The target is the endoribonuclease YoeB from Aerococcaceae: MKIHWSRRAVIEREYWKEHNPKVYDKLYQLLGAIKETPYQGLGKREALKFDLSGYWSRRLTRQDRLVYRVTDQAIEVLSCKYHY

The starting design is a 67-residue minibinder: SEEEEEEELEEEAEFVLNAIADARDEQAEARGEAETPEARRRLRRRRRRFIRENREQFKRKLREQRQ

Predicted structure:
Amino acid sequence: MKIHWSRRAVIEREYWKEHNPKVYDKLYQLLGAIKETPYQGLGKREALKFDLSGYWSRRLTRQDRLVYRVTDQAIEVLSCKYHY
Amino acid sequence: SEEEEEEELEEEAEFVLNAIADARDEQAEARGEAETPEARRRLRRRRRRFIRENREQFKRKLREQRQ
Repeated sequence: MKIHWSRRAVIEREYWKEHNPKVYDKLYQLLGAIKETPYQGLGKREALKFDLSGYWSRRLTRQDRLVYRVTDQAIEVLSCKYHY
Repeated sequence: SEEEEEEELEEEAEFVLNAIADARDEQAEARGEAETPEARRRLRRRRRRFIRENREQFKRKLREQRQ
């Protein structure tokens, strides 16, 4: 299963790599867990399925979430850093 | 406090809905649906409507999962 990154998510990933390696490491730990069990959460609050389009959210930091979608072929990462 | 939790729910809803809206806008751009000022105005209107219409439902789902 591949990981596809939106344009926004690429920028956010590189920000974490440069400015907070611990969050960058956690990001990839979460992605690894998602690859192993793409439709199961690690706990009740760690994965959310939205009726809106099959998108999921997992907590990355106090302020930030990993927002993603799972297809048959890939994990599509939409965002992993708060901007608003 | 209850105020801090509500702010957290609002922030998470904003985060997730904007991430989804960005992805939808990217897909429309890839389909050539942002080539004119008129098309870009339609995308902005669609984005605002999407966020507005789904904010409260998303907050309710988050609240239910935390209980």

The binder lays two helices against a site that mixes hydrophobic and charged residues. Helix 1 covers target Phe50, Tyr55, Val67 and Leu78 and reaches Arg8, Arg65, Tyr82 and Tyr84. Helix 2 runs along the target stretch from Arg45 to Leu52. All structures and binding outcomes here come from computation, and none has been measured. Each variant is built on, and compared with, the best design so far, called the template.

Relative to the starting design, Ala23Val + Lys61Leu + Gln65Met is predicted to disfavor complex formation. In the template, binder Ala23 rests on target Leu78, Gln65 rests on target Leu48, and Lys61 pairs with target Asp51. Leucine cannot keep that salt bridge, but the variant has no reliable placement, so the cause is uncertain.

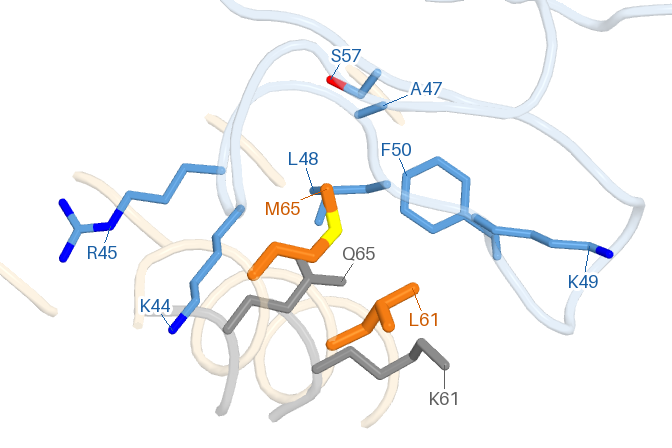
Gln65Met and Lys61Leu are overlaid on the template's pose near target Arg45, Leu48 and Phe50, with old side chains gray, new ones orange and target residues blue. The close-ups each come from a single predicted structure, whose polar contacts are dashed; the text goes by what most predictions agree on, which may be fewer bonds.

The modelled interface after Glu12Thr + Phe15Asp + Gln65Glu is plausibly more stable, and this variant becomes the template. Binder position 12 gives up its salt bridge to target Arg65, and Glu65 on helix 2 takes over that partner. Binder Asp15 trades the broad packing of phenylalanine for a salt bridge to target Arg8 and a hydrogen bond to the His83 backbone, while still touching Tyr82. Elsewhere, binder Asp22 loses its bridge to target Arg8, and binder Glu26 gains one to target Arg7. The acids may now be better placed, though no single edit can be credited.

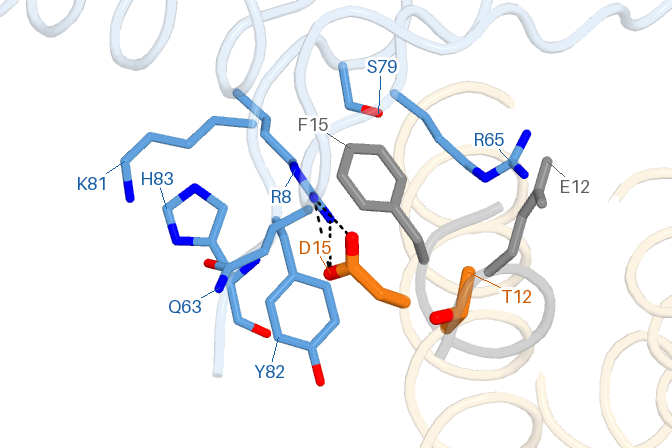
Phe15Asp and Glu12Thr are shown with target Arg8, Arg65, Tyr82 and His83.

Asp15Ala + Lys61Arg + Glu65Phe is computed to be strongly affinity-reducing. No dependable pose emerges, but the edits remove both new acids, and losing their bridges to target Arg8 and Arg65 is a likely cost.

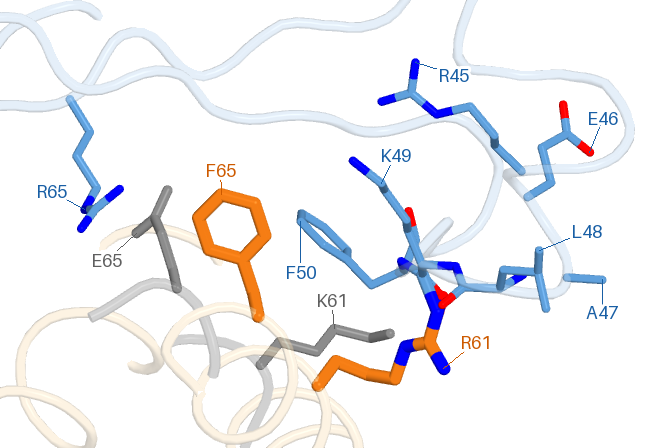
Lys61Arg and Glu65Phe are shown with target Arg45, Leu48 and Arg65.

I'd call Ala19His + Asn54Val + Lys61Tyr a heavy loser for predicted binding. Binder Ala19 sits just within reach of target Arg8, Leu78 and Ser79, where histidine may fit poorly. However, binder Asn54, which lies against target Leu52, also changes, as does Lys61, and the variant cannot be placed with confidence.

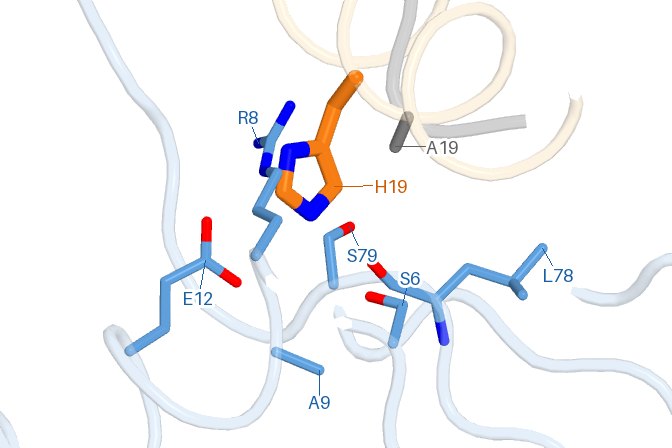
Ala19His is overlaid on the template's pose near target Arg8, Leu78 and Ser79.

Ala19Ser alone seems, in the model, to disfavor complex formation. Serine adds a hydrogen bond to target Ser79, while binder Glu26 loses its packing against target Ser6. Perhaps the new bond does not repay the cost of taking a hydroxyl out of water.

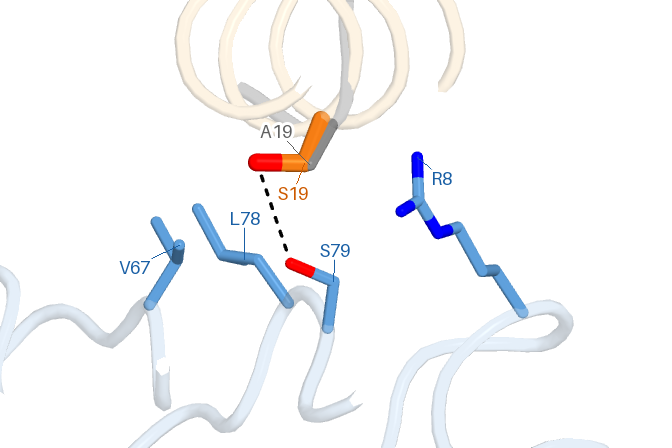
Ala19Ser is shown with target Arg8, Leu78 and Ser79.

After Ala19Tyr + Ile20Tyr, the predicted interface is less stable. Binder Tyr19 leans on target Arg8 and Leu78. Binder Tyr20 hydrogen-bonds to target Tyr55 but lacks isoleucine's contact with Leu78. The binder also sits differently, which suggests that the original arrangement does not accommodate both rings.

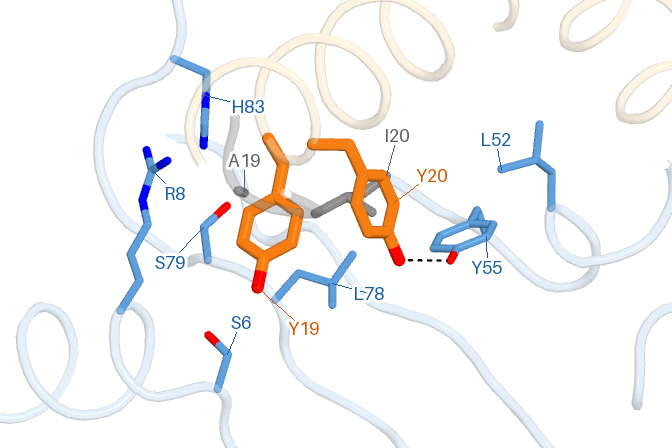
Ile20Tyr and Ala19Tyr are shown with target Arg8, Tyr55 and Leu78.

The prediction for Ala23Trp is affinity-enhancing, and the edit is carried forward. Alanine reaches only target Leu78, whereas tryptophan spreads over Ser6, Glu76 and Leu78 and hydrogen-bonds to Glu76. The indole probably suits this patch because it combines a broad nonpolar face with an NH donor. The gain comes despite a lost hydrogen bond between binder Glu11 and target Tyr82.

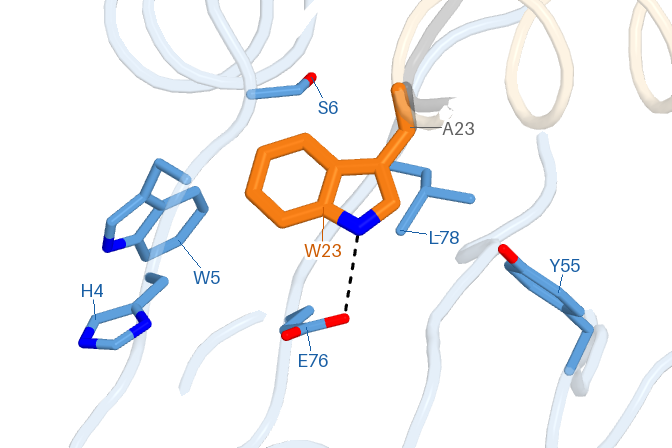
Ala23Trp is shown with target Ser6, Glu76 and Leu78.

I'd call Glu11Arg + Lys61Gln a predicted winner for binding, and both edits join the template. Binder Glu11 only grazes target Tyr82, while Arg11 lies against target Tyr84. On helix 2, Gln61 replaces a loosely engaged lysine, contacting target Leu48 and hydrogen-bonding to the backbone of Ala47 and Lys49. Either edit could supply the gain.

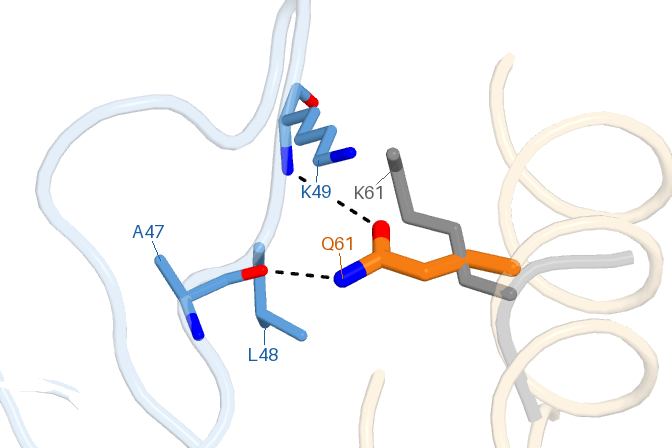
Lys61Gln is shown with target Ala47, Leu48 and Lys49.

Glu14Gln + Arg52Ala is expected to leave complex formation about the same, so the template stays. Binder position 14 loses its contact with target Tyr84, which therefore seems to matter little. Binder position 52 has no lasting target contact before or after.

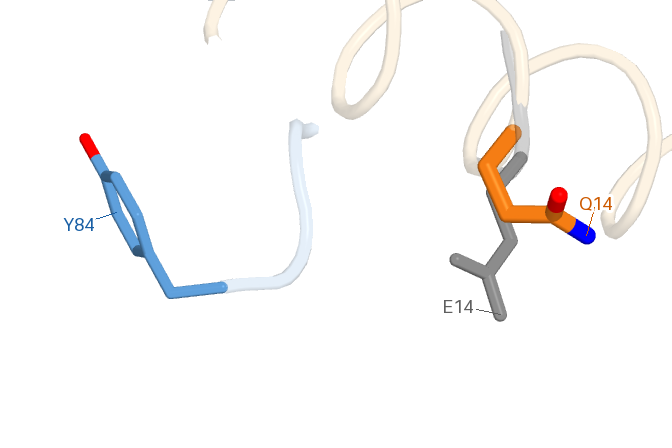
Glu14Gln is shown with target Tyr84.

The computed interface after Arg11Phe + Trp23Tyr + Glu65Met is much less stable. Binder Phe11 touches target Tyr82 and Tyr84, and Tyr23 keeps the hydrogen bond to target Glu76. The clearest loss is at binder Met65, which settles on target Leu48 and cannot pair with Arg65. That makes it the leading suspect among the three edits.

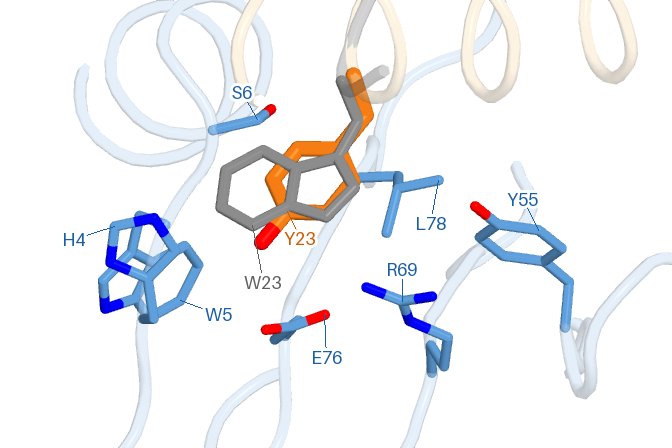
Trp23Tyr is shown with target His4, Ser6, Glu76 and Leu78.

Ala19Glu + Glu29Asp + Glu65Trp is predicted to be sharply affinity-reducing. Without a trustworthy pose, we can reason only from the template. The edits put a charge beside target Leu78, shorten the acid paired with target Arg7, and remove the acid paired with target Arg65. Any of these could hurt.

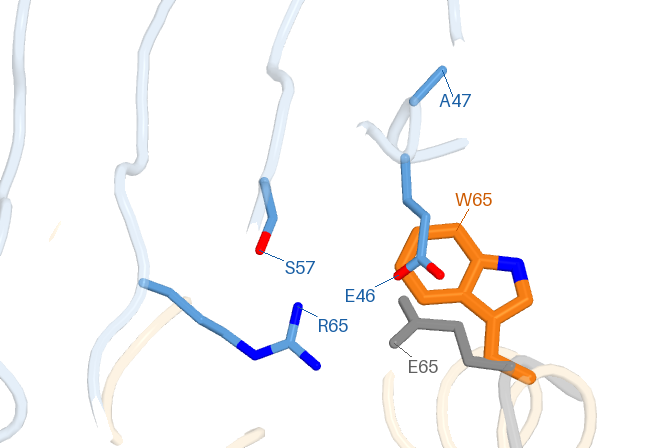
Glu65Trp is overlaid on the template's pose near target Glu46 and Arg65.

I'd expect Arg11Trp + Gln57Ser + Glu65Arg to be a loser for binding, by a wide margin. Binder Trp11 contacts target Tyr82 and Tyr84, but shortening position 57 gives up contact with target Phe50. The binder's new Arg65 finds the target's Ala47 backbone and Leu48, which apparently does not make up for the lost salt bridge to the target's own Arg65.

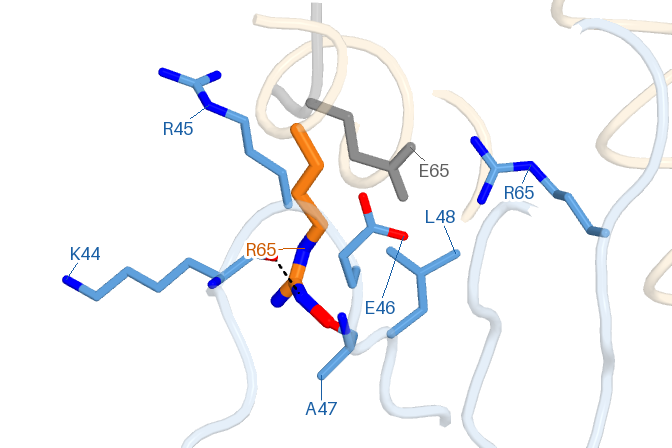
Glu65Arg is shown with target Ala47, Leu48 and Arg65.

Relative to the template, Ile20Tyr + Glu26Gln + Glu65Lys is modelled as strongly disfavoring complex formation. The variant's placement is unresolved. Its edits remove the negative charges facing target Arg7 and Arg65 and enlarge the residue against target Tyr55 and Leu78, so both charge and fit may suffer.

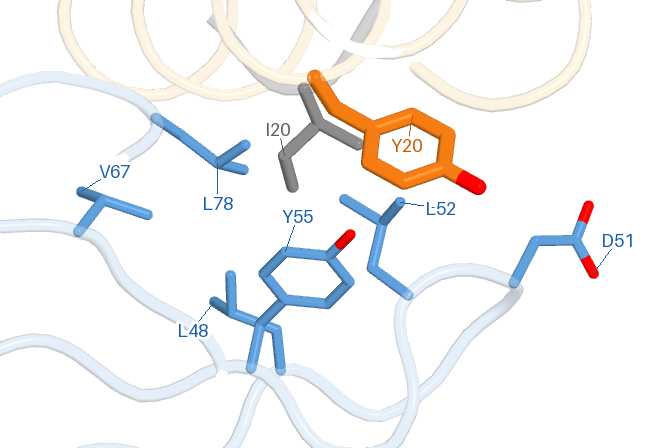
Ile20Tyr is shown with target Tyr55, Val67 and Leu78.

With Asp15Tyr + Ile20Met, the modelled interface is plausibly less stable. Binder Tyr15 packs widely and hydrogen-bonds to the backbone of target Arg65 and Lys81, but surrenders the bridge to Arg8, which binder Asp22 picks up. Binder Met20 keeps target Tyr55 and exchanges Leu78 for Phe50. With so much gained, the contacts do not clearly explain the decline.

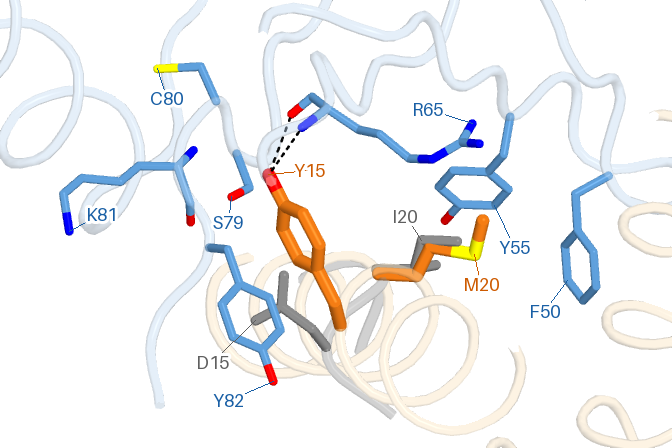
Asp15Tyr and Ile20Met are shown with target Phe50, Tyr55, Arg65 and Lys81.

Glu26Leu + Gln61Arg + Glu65Gln comes out as greatly affinity-reducing in the prediction. No reliable complex is available, but the template's salt bridges from positions 26 and 65 to target Arg7 and Arg65 cannot survive. Binder Gln61's hydrogen bonds to the target backbone are also at risk.

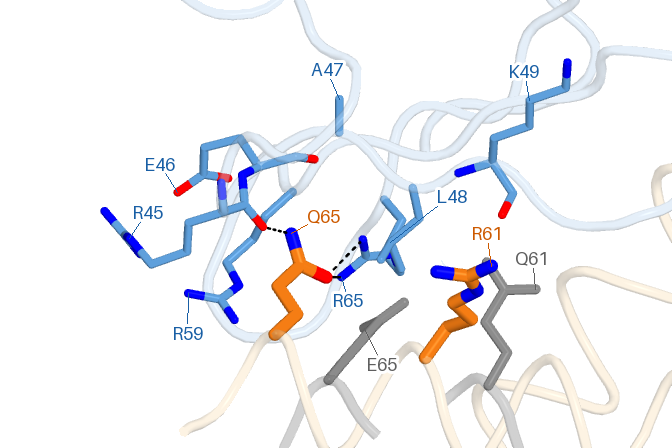
Glu65Gln and Gln61Arg are shown with target Ala47, Lys49 and Arg65.

I'd call Val16Ile + Ala30Glu + Glu35Asp a winner for computed binding, and it becomes the template. Binder Ile16 keeps valine's contact with target Val67 and also reaches Phe50, as binder Gln61 and Leu62 now do. Fuller hydrophobic packing is a reasonable explanation. Binder positions 30 and 35 make no persistent target contact, although they could act indirectly.

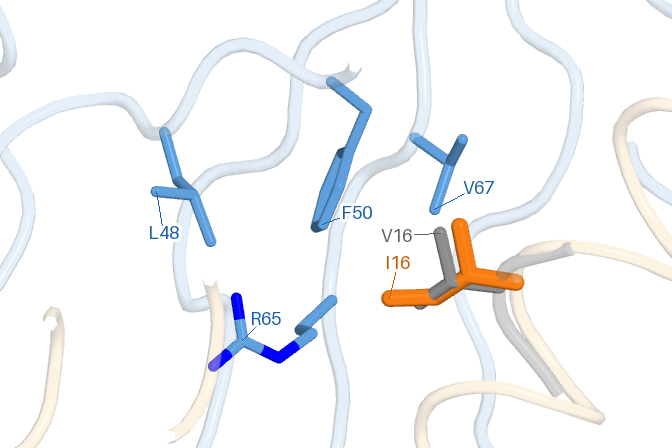
Val16Ile is shown with target Phe50 and Val67.

Glu14Tyr + Trp23Ile + Gln61His is predicted to disfavor complex formation severely. Isoleucine lacks both the indole's breadth and its donor for target Glu76. The other edits alter residues resting on target Tyr84, Leu48 and Phe50, and with the pose uncertain, the blame cannot be divided.

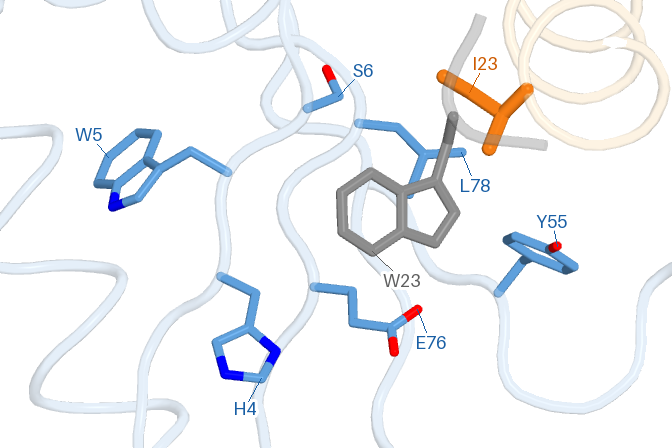
Trp23Ile is shown with target Ser6, Glu76 and Leu78.

After Glu26Arg alone, the predicted interface is far less stable. Binder Glu26 lies against target Ser6 and Arg7 and hydrogen-bonds to the Arg7 backbone. Arginine loses these contacts and brings a positive charge close to target Arg7, whose bridge to binder Glu29 also disappears. Repulsion probably contributes.

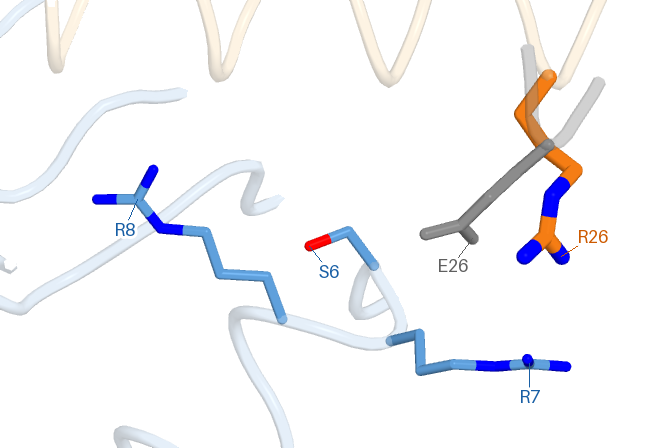
Glu26Arg is shown with target Ser6, Arg7 and Arg8.

Asp15Glu + Gln61Trp + Glu65Trp is computed to be strongly affinity-reducing. Binder Glu15 retains the bridge to target Arg8, and Trp61 still touches target Leu48. Binder Trp65, however, lies against target Gly43, Lys44 and Glu46 with no bridge to Arg65, and binder Ile16 and Phe58 both lose target Phe50. Lost charge pairing and disturbed packing may each play a part.

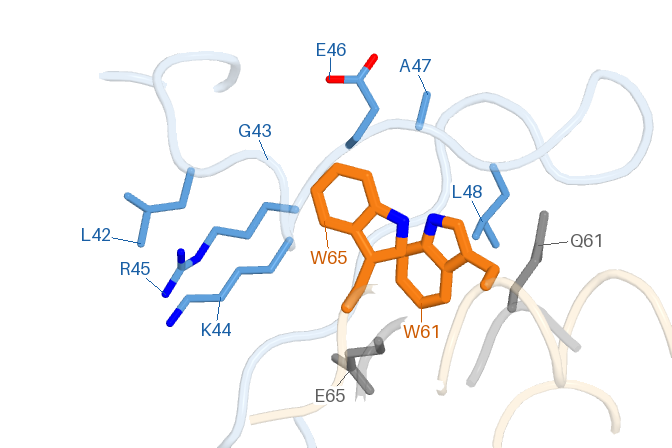
Glu65Trp and Gln61Trp are shown with target Gly43, Lys44, Glu46 and Leu48.

The best design overall carries Glu11Arg + Glu12Thr + Phe15Asp + Val16Ile + Ala23Trp + Ala30Glu + Glu35Asp + Lys61Gln + Gln65Glu. It is predicted to bind far better than the start, with a confidently modelled interface.

Its sequence is: SEEEEEEELERTAEDILNAIADWRDEQAEERGEADTPEARRRLRRRRRRFIRENREQFKRQLREERQ

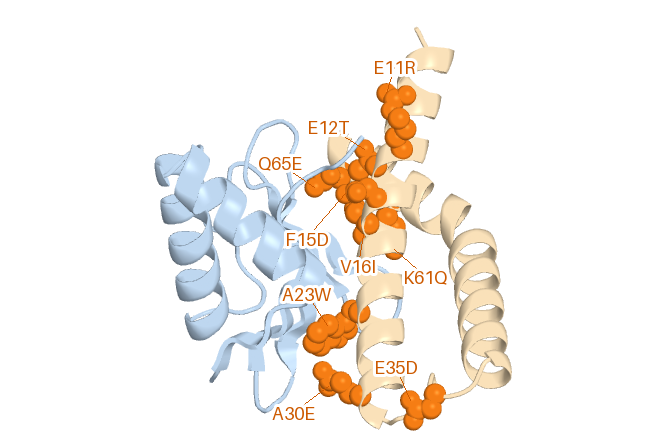
The final complex is shown with the target pale blue, the binder pale orange and the side chains that differ from the start as orange spheres.

Against this target, the predictions favor a hydrophobic center flanked by acids that face the target's arginines. In the center, binder Ile16, Ile20, Phe58 and Leu62 cover target Leu48, Phe50, Tyr55, Val67 and Leu78. Binder Trp23, the only gain shown by a lone edit, extends that cover and donates a hydrogen bond to target Glu76. Binder Arg11 and Gln61, favored as a pair, add contacts with target Tyr84 and Leu48.

Around the center, the predictions favor binder Asp15 facing target Arg8, Glu26 and Glu29 facing target Arg7, and Glu65 facing target Arg65. Every variant that replaces Glu65 fares far worse, although always alongside other edits. The changes to avoid in the binder are therefore losing that acid, putting a positive charge at position 26, and probably swapping Ala19 for a polar or bulky residue or Ile20 for a longer one.